# Fitting a minibinder to a Lachnospiraceae nitroreductase domain

The binder covers a broad surface of a nitroreductase domain-containing protein from Lachnospiraceae: an exposed strand edge, a helix rich in aromatic residues, and the neighboring helices and loops. The binder, 80 residues long, meets it with a strand, loops and three helices.

Target sequence: MNQTIRQLYDRKSVRVFTDEPITYDEKQMILTSALQAPTAGNMTLYSILDIQEQSLKDELAKRCDNQPFIAKAPLVLIFLVDFQKWYDIFNAYCEESPKIEEADLFLASQDCVIAAQNAVVAAQSMGIGSCYIGDIMENFEINRKLLHLPKYALPYSMVVFGKPTQ

Starting binder: GDFYTRNLPALAAILARLFGVSVDEAAEKLAEVLARQGFDDDDENDGRITIIIALPKFDPDDDDDEDAEQLERNLRRLLR

Predicted starting complex, target first:
């Protein structure tokens, strides 16, 4: 069994982390791997927030069902459904806004989780555990304001990363 | 430092065709938009969050760039 398959079989959600940091190089490989994900029509209908401030991690942990391990994670990524980039690009050339339809929302949601899963697999290959946090969507309006998101960006998928205690 | 901008010239070429402007103008406008979206907006991000904007990727060594043609088709759909 090759190493990739073994790591896919061994992957589990990790909610308890050591004090060991995630290095700059490890973070860059995780982000680069996420960015290599395929996207619908090559439209890249997602963007990534890297949450760095501890007080913001604490607030996110509180709003995501009071789960303190979120605040203890050395790397916290939020994958946005991102139509805002195309609104902004189009508006540089014309007054017409892009015609976003219901199907585009589903495609953007797929882009988010495909990229997030690439990040998870890359992290696993380096011994970095992860956990998806579905609660990011339960307080959607509050989280949009907390994250200062523009009108056409939605916090869709959140993943926390850290080195497991074993 | 984000990895989202690797293929900006190819994207600028698509935007130039889509909106009927020169490639140089498209590249300049694209750079301005990306700077506004998070590269130079220090007041809102003030060290709290780093934004990584995912942008289309292209194979720079492939003259038959199906991903570029597909993107241009989809952007034309959004324009209409």

Every structure and outcome here is a computed view of the interface, not a laboratory measurement. Each round mutates the best design so far, the incumbent. Mutations always refer to the binder.

## Round 1: Phe19Tyr

Phe19, in the first helix, rests against the target's Phe90, Tyr93 and Cys94. Tyrosine here is predicted to be unfavorable to binding. The ring keeps all three neighbors, so the contacts do not explain the loss, though a hydroxyl may be costly in such nonpolar surroundings.

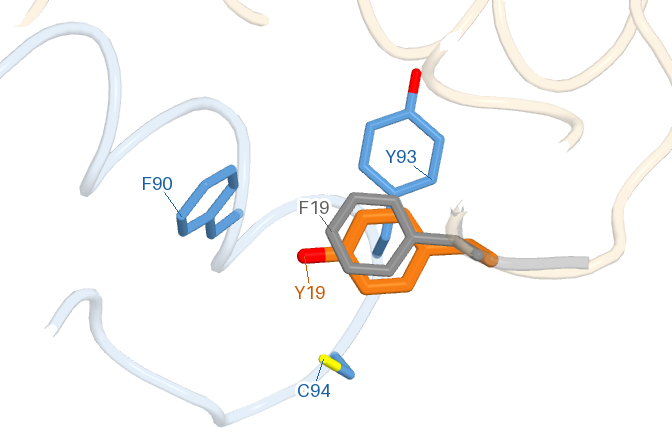
Phe19Tyr beside target Phe90, Tyr93 and Cys94, with the old side chain gray, the new one orange and target residues blue. The close-ups each come from a single predicted structure, whose polar contacts are dashed; the discussion ignores those that don't recur across predictions.

## Round 2: Phe3Thr + Ile49Ser

Phe3 grazes the target's Thr32, while Ile49, on the interface strand, touches target Leu49, Ile51, Leu56 and Leu147. Against the incumbent, the pair is computed to be about equivalent. Thr3 makes no steady contact and Ser49 retains only Leu49, a surprisingly well-tolerated loss of nonpolar packing. The starting design stays.

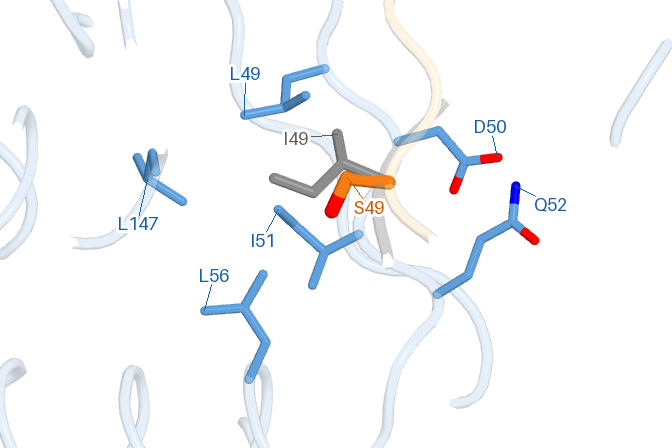
Ile49Ser with target Leu49, Ile51, Leu56 and Leu147.

## Round 3: Gln37Glu

Gln37, in a loop, lies against the target's Lys85 and Asp88 and hydrogen-bonds to the latter. If glutamate is introduced, the prediction is essentially no change. Glu37 has no steady target contact, suggesting that the glutamine's hydrogen bond is worth little.

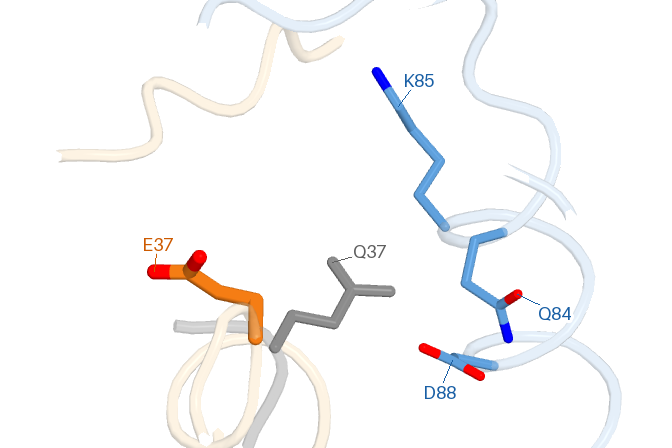
Gln37Glu near target Gln84, Lys85 and Asp88.

## Round 4: Asp46Ala + Ile51Phe

Loop residue Asp46 has no steady target contact, and strand residue Ile51 touches only the target's Leu49. Together, the mutations appear favorable to predicted binding, and both enter the incumbent. Phe51 reaches target Ser47 and Leu80 as well as Leu49, while Ala46 remains out of contact. The ring plausibly covers nonpolar surface that isoleucine cannot, but neither mutation is tested alone.

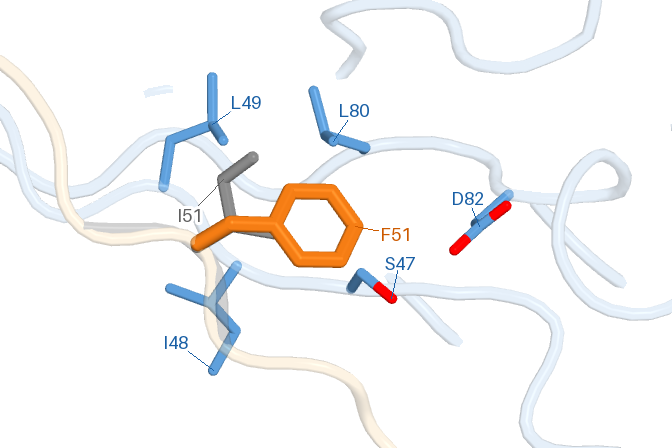
Ile51Phe with target Ser47, Leu49 and Leu80.

## Round 5: Ile53Pro + Leu78Phe

Ile53 leans on the target's Lys85. Leu78, in the third helix, contacts target Phe90, Pro98 and Ile100, with a backbone hydrogen bond to Lys99. The modelled result is level with the incumbent, which stays. Phe78 keeps those contacts and adds Met43, whereas Pro53 only brushes the target. A gain and a loss may cancel, or both may be minor.

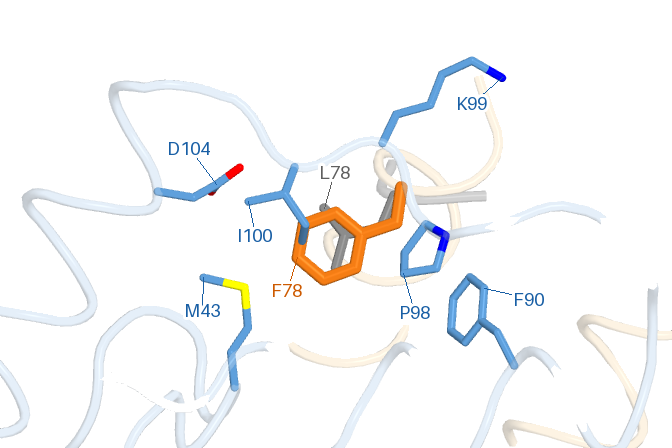
Leu78Phe among target Met43, Phe90, Pro98 and Ile100.

## Round 6: Pro56Phe + Leu78Met

Pro56, in the loop after the strand, sits against the target's Trp86, and Leu78 again starts beside Phe90, Pro98 and Ile100. With both replaced, binding is expected to suffer. Met78 keeps leucine's contacts and adds Met43, but Phe56 leaves Trp86, and binder Lys57 loses its backbone hydrogen bond to target Asn42. A disturbed loop is the likelier cause, though the pairing prevents a firm assignment.

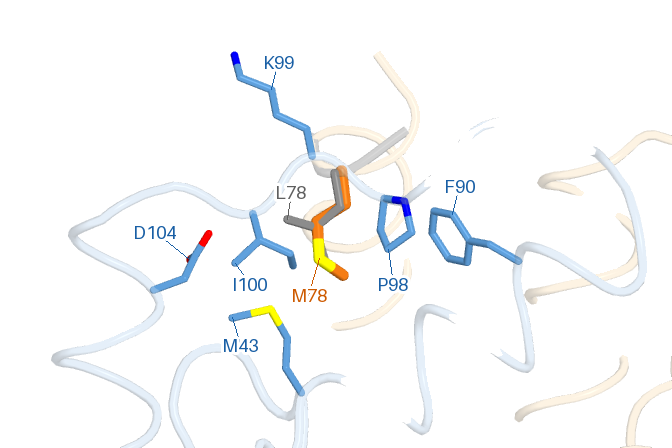
Leu78Met among target Met43, Phe90, Pro98 and Ile100.

## Round 7: Leu75Ile

Leu75, in the third helix, meets the target's Trp86 and Phe90. Its isomer proves unfavorable to predicted binding. Ile75 touches both rings, but binder Leu78 loses target Ile100. Branching at the beta carbon suits a helix less well and may shift its packing.

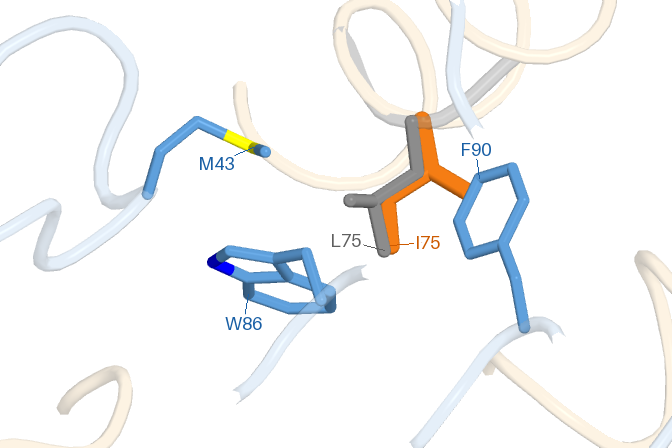
Leu75Ile beside target Trp86 and Phe90.

## Round 8: Gln37Leu

In the incumbent, Gln37 hydrogen-bonds to the target's Asp88. The leucine variant is computed to bind better and becomes the incumbent. Leu37 lies along target Lys85 and Asp88, probably covering their aliphatic portions. Given the neutral glutamate result, packing seems more valuable here than hydrogen bonding. Binder Tyr4 also gains target Thr32 and Gln36, so some benefit may be indirect.

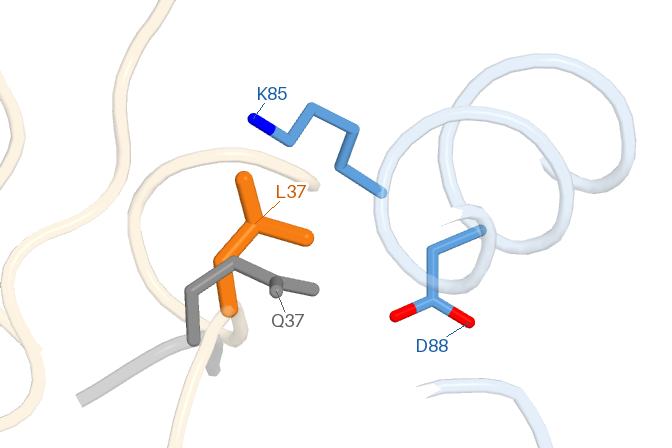
Gln37Leu beside target Lys85 and Asp88.

## Round 9: Asp2Ala + Leu55Val

Asp2 has no steady target contact, and loop residue Leu55 lightly touches the target's Thr44 and Lys85. If both mutations go in, the predicted verdict is impairment. Ala2 stays out of contact, Val55 skims only Thr44, and binder Ile53 loses target Lys85. Valine may reshape the loop, but its effect is not isolated.

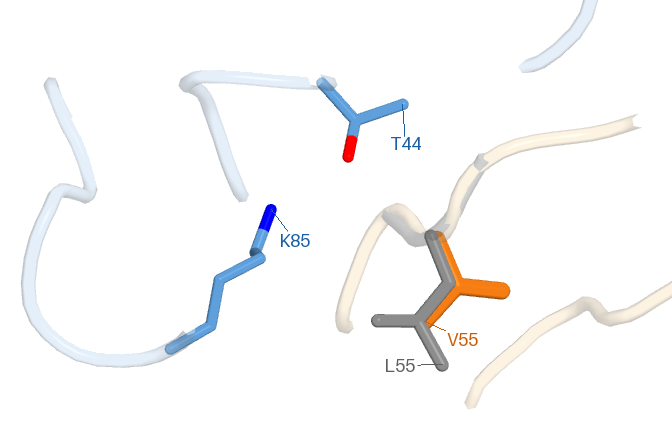
Leu55Val near target Thr44 and Lys85.

## Round 10: Arg48Asp

Arg48 forms a salt bridge with the target's Glu53 and backbone hydrogen bonds with Gln52 and Glu53. Reversing the charge seems inconsequential for predicted binding, and arginine stays. Asp48 puts like charges close together yet preserves the backbone bonds, which presumably matter more than the salt bridge.

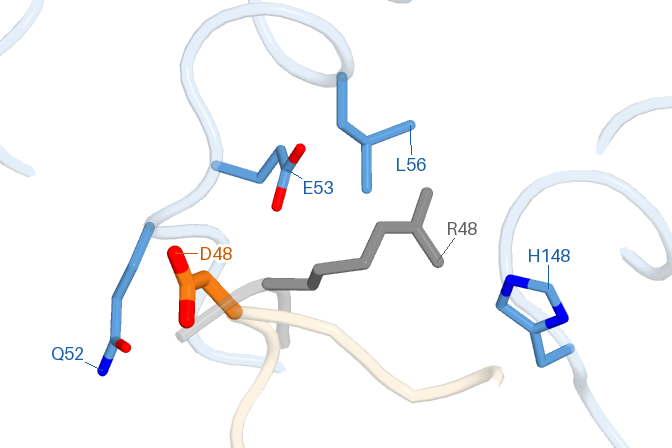
Arg48Asp near target Gln52 and Glu53.

## Round 11: Ile52Met

Ile52 nestles against the target's Leu31, Leu35 and Ile48, and pairs with the Ile48 backbone. Methionine comes out about equal in the prediction and is not kept. Its side chain touches only Leu35, but the backbone pairing survives, which may be enough.

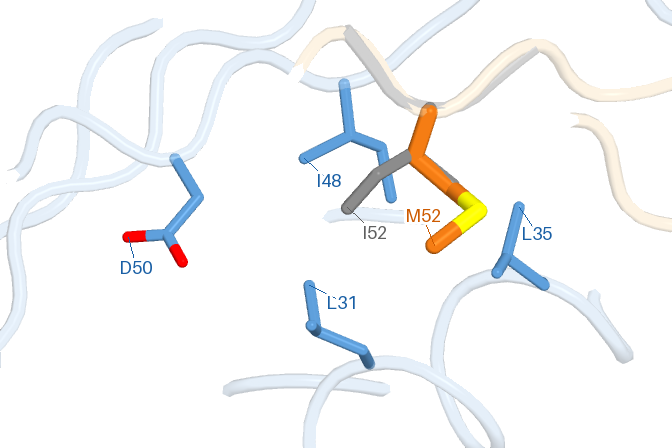
Ile52Met with target Leu31, Leu35 and Ile48.

## Round 12: Leu71Tyr

Leu71, in the third helix, contacts the target's Asn42 and Met43. With tyrosine there, binding is expected to be far worse. Tyr71 keeps both and adds Trp86, while binder Gln70 loses target Gly41 and binder Ile53 loses target Lys85. The larger ring probably forces its surroundings to adjust, so an extra contact need not mean a better fit.

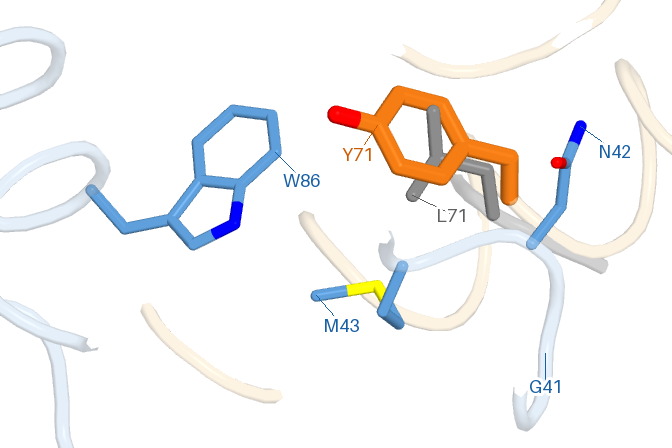
Leu71Tyr among target Gly41, Asn42, Met43 and Trp86.

## Round 13: Ala35Ser

Ala35, in the second helix, makes no steady contact with the target. Serine appears to make no difference to predicted binding. It makes no steady contact either, consistent with a small change away from the interface.

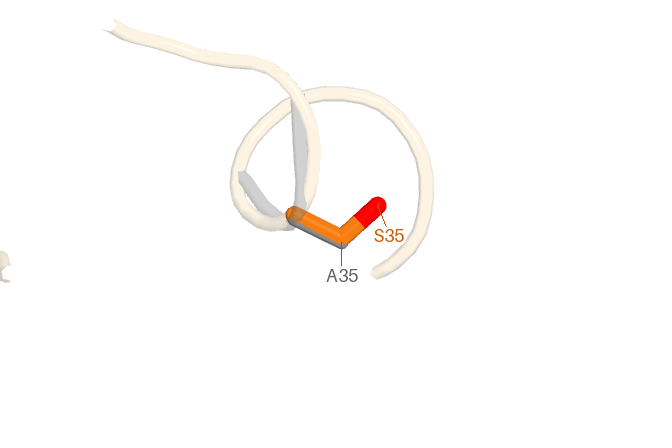
Ala35Ser, with no target residue close enough to be drawn.

## Round 14: Leu55Thr

Leu55, with its glancing contacts to the target's Thr44 and Lys85, now changes alone. The computed result is far worse than the incumbent. Thr55 grazes only Thr44, and binder Leu15 and Leu30 lose their contacts with target Tyr93. So small a local change hardly explains the drop. Threonine and valine are both short and beta-branched, so leucine may support the binder's own conformation in a way they cannot.

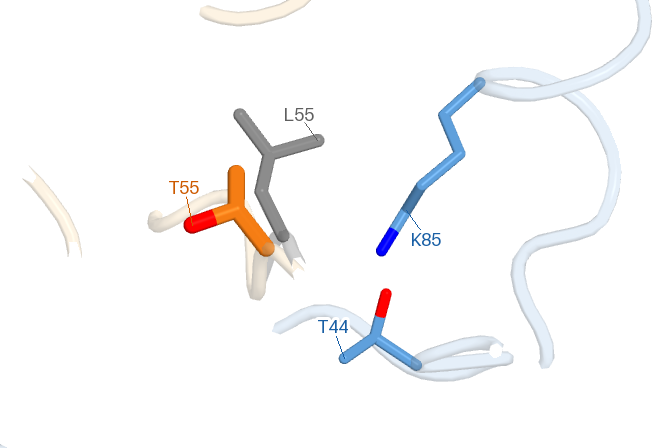
Leu55Thr near target Thr44 and Lys85.

## Round 15: Tyr4Asn + Leu37Asn

Tyr4 lies against the target's Thr32 and Leu35 and hydrogen-bonds to Gln36, while Leu37 covers Lys85 and Asp88. If both become asparagine, predicted binding weakens. Asn4 has no steady contact and Asn37 scarcely reaches Asp88. Binder Phe3 picks up target Gln28, Leu31 and Leu35, apparently without making up for the two losses, whose shares cannot be separated.

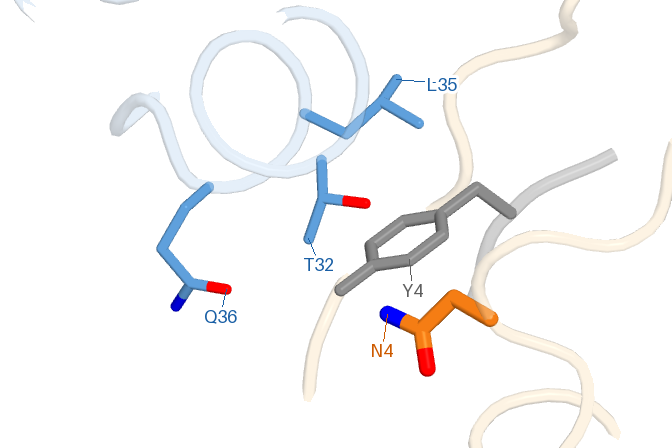
Tyr4Asn near target Thr32, Leu35 and Gln36.

## Round 16: Phe39Gly + Ala54Val

Phe39 brushes the target's Leu49, Leu147 and His148. Ala54 touches target Tyr46 and hydrogen-bonds through its backbone to Thr44 and Lys85. The pair is predicted to be unfavorable to binding. Gly39 has no steady contact, and although Val54 gains contacts, including target Leu35, binder Ile52 loses that same residue. Valine may crowd the strand, or glycine may loosen its loop.

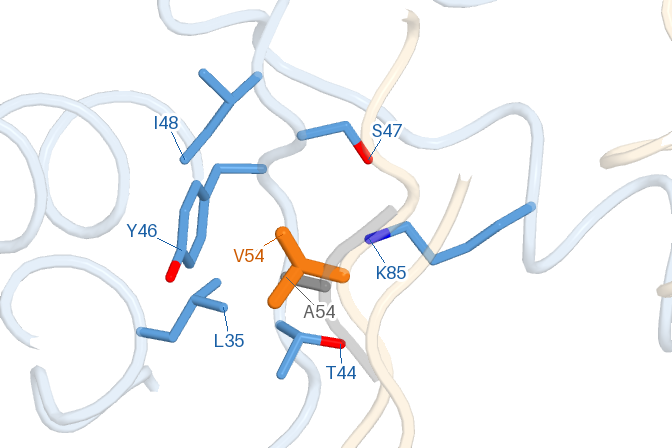
Ala54Val among target Leu35, Thr44, Tyr46 and Lys85.

## What this target wants from a binder

The best design is the one from round 8, carrying Gln37Leu + Asp46Ala + Ile51Phe. It is predicted to bind better than the start, with a confidently modelled interface.

Final binder: GDFYTRNLPALAAILARLFGVSVDEAAEKLAEVLARLGFDDDDENAGRITFIIALPKFDPDDDDDEDAEQLERNLRRLLR

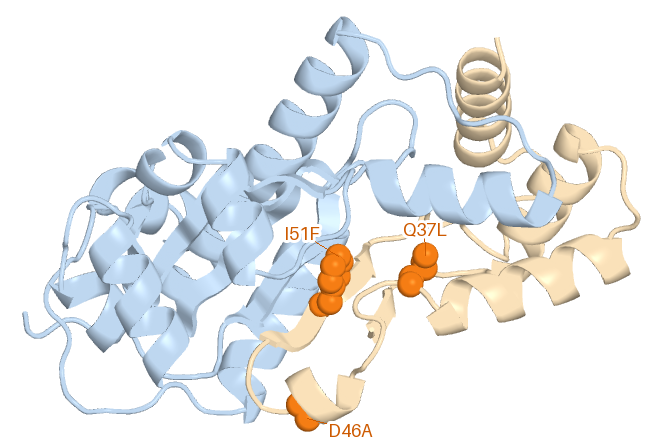
The final complex, with the target pale blue, the binder pale orange and side chains that differ from the start as orange spheres.

The predictions favor a binder whose residues 48 to 52 pair with the backbone of the target's strand edge and adjoining loop. Side chains at 48, 49 and 52 seem fairly forgiving, while phenylalanine at 51, introduced with Ala46, suits the patch around target Leu49 and Leu80. The target's Trp86, Phe90 and Tyr93 call for well-fitted nonpolar partners, notably binder Phe19 and Leu75, with Leu71 nearby. Leucine is also preferred at 37, across target Lys85 and Asp88, and at 55, despite its sparse contacts.

They disfavor tyrosine at 19 or 71, isoleucine at 75 and short beta-branched residues at 55. Keeping Tyr4, Phe39, Ala54 and Pro56 is prudent, though that evidence comes only from paired mutations. Overall, nonpolar shape and backbone pairing appear to count for more than the salt bridge or the polar contact at 37 tested here.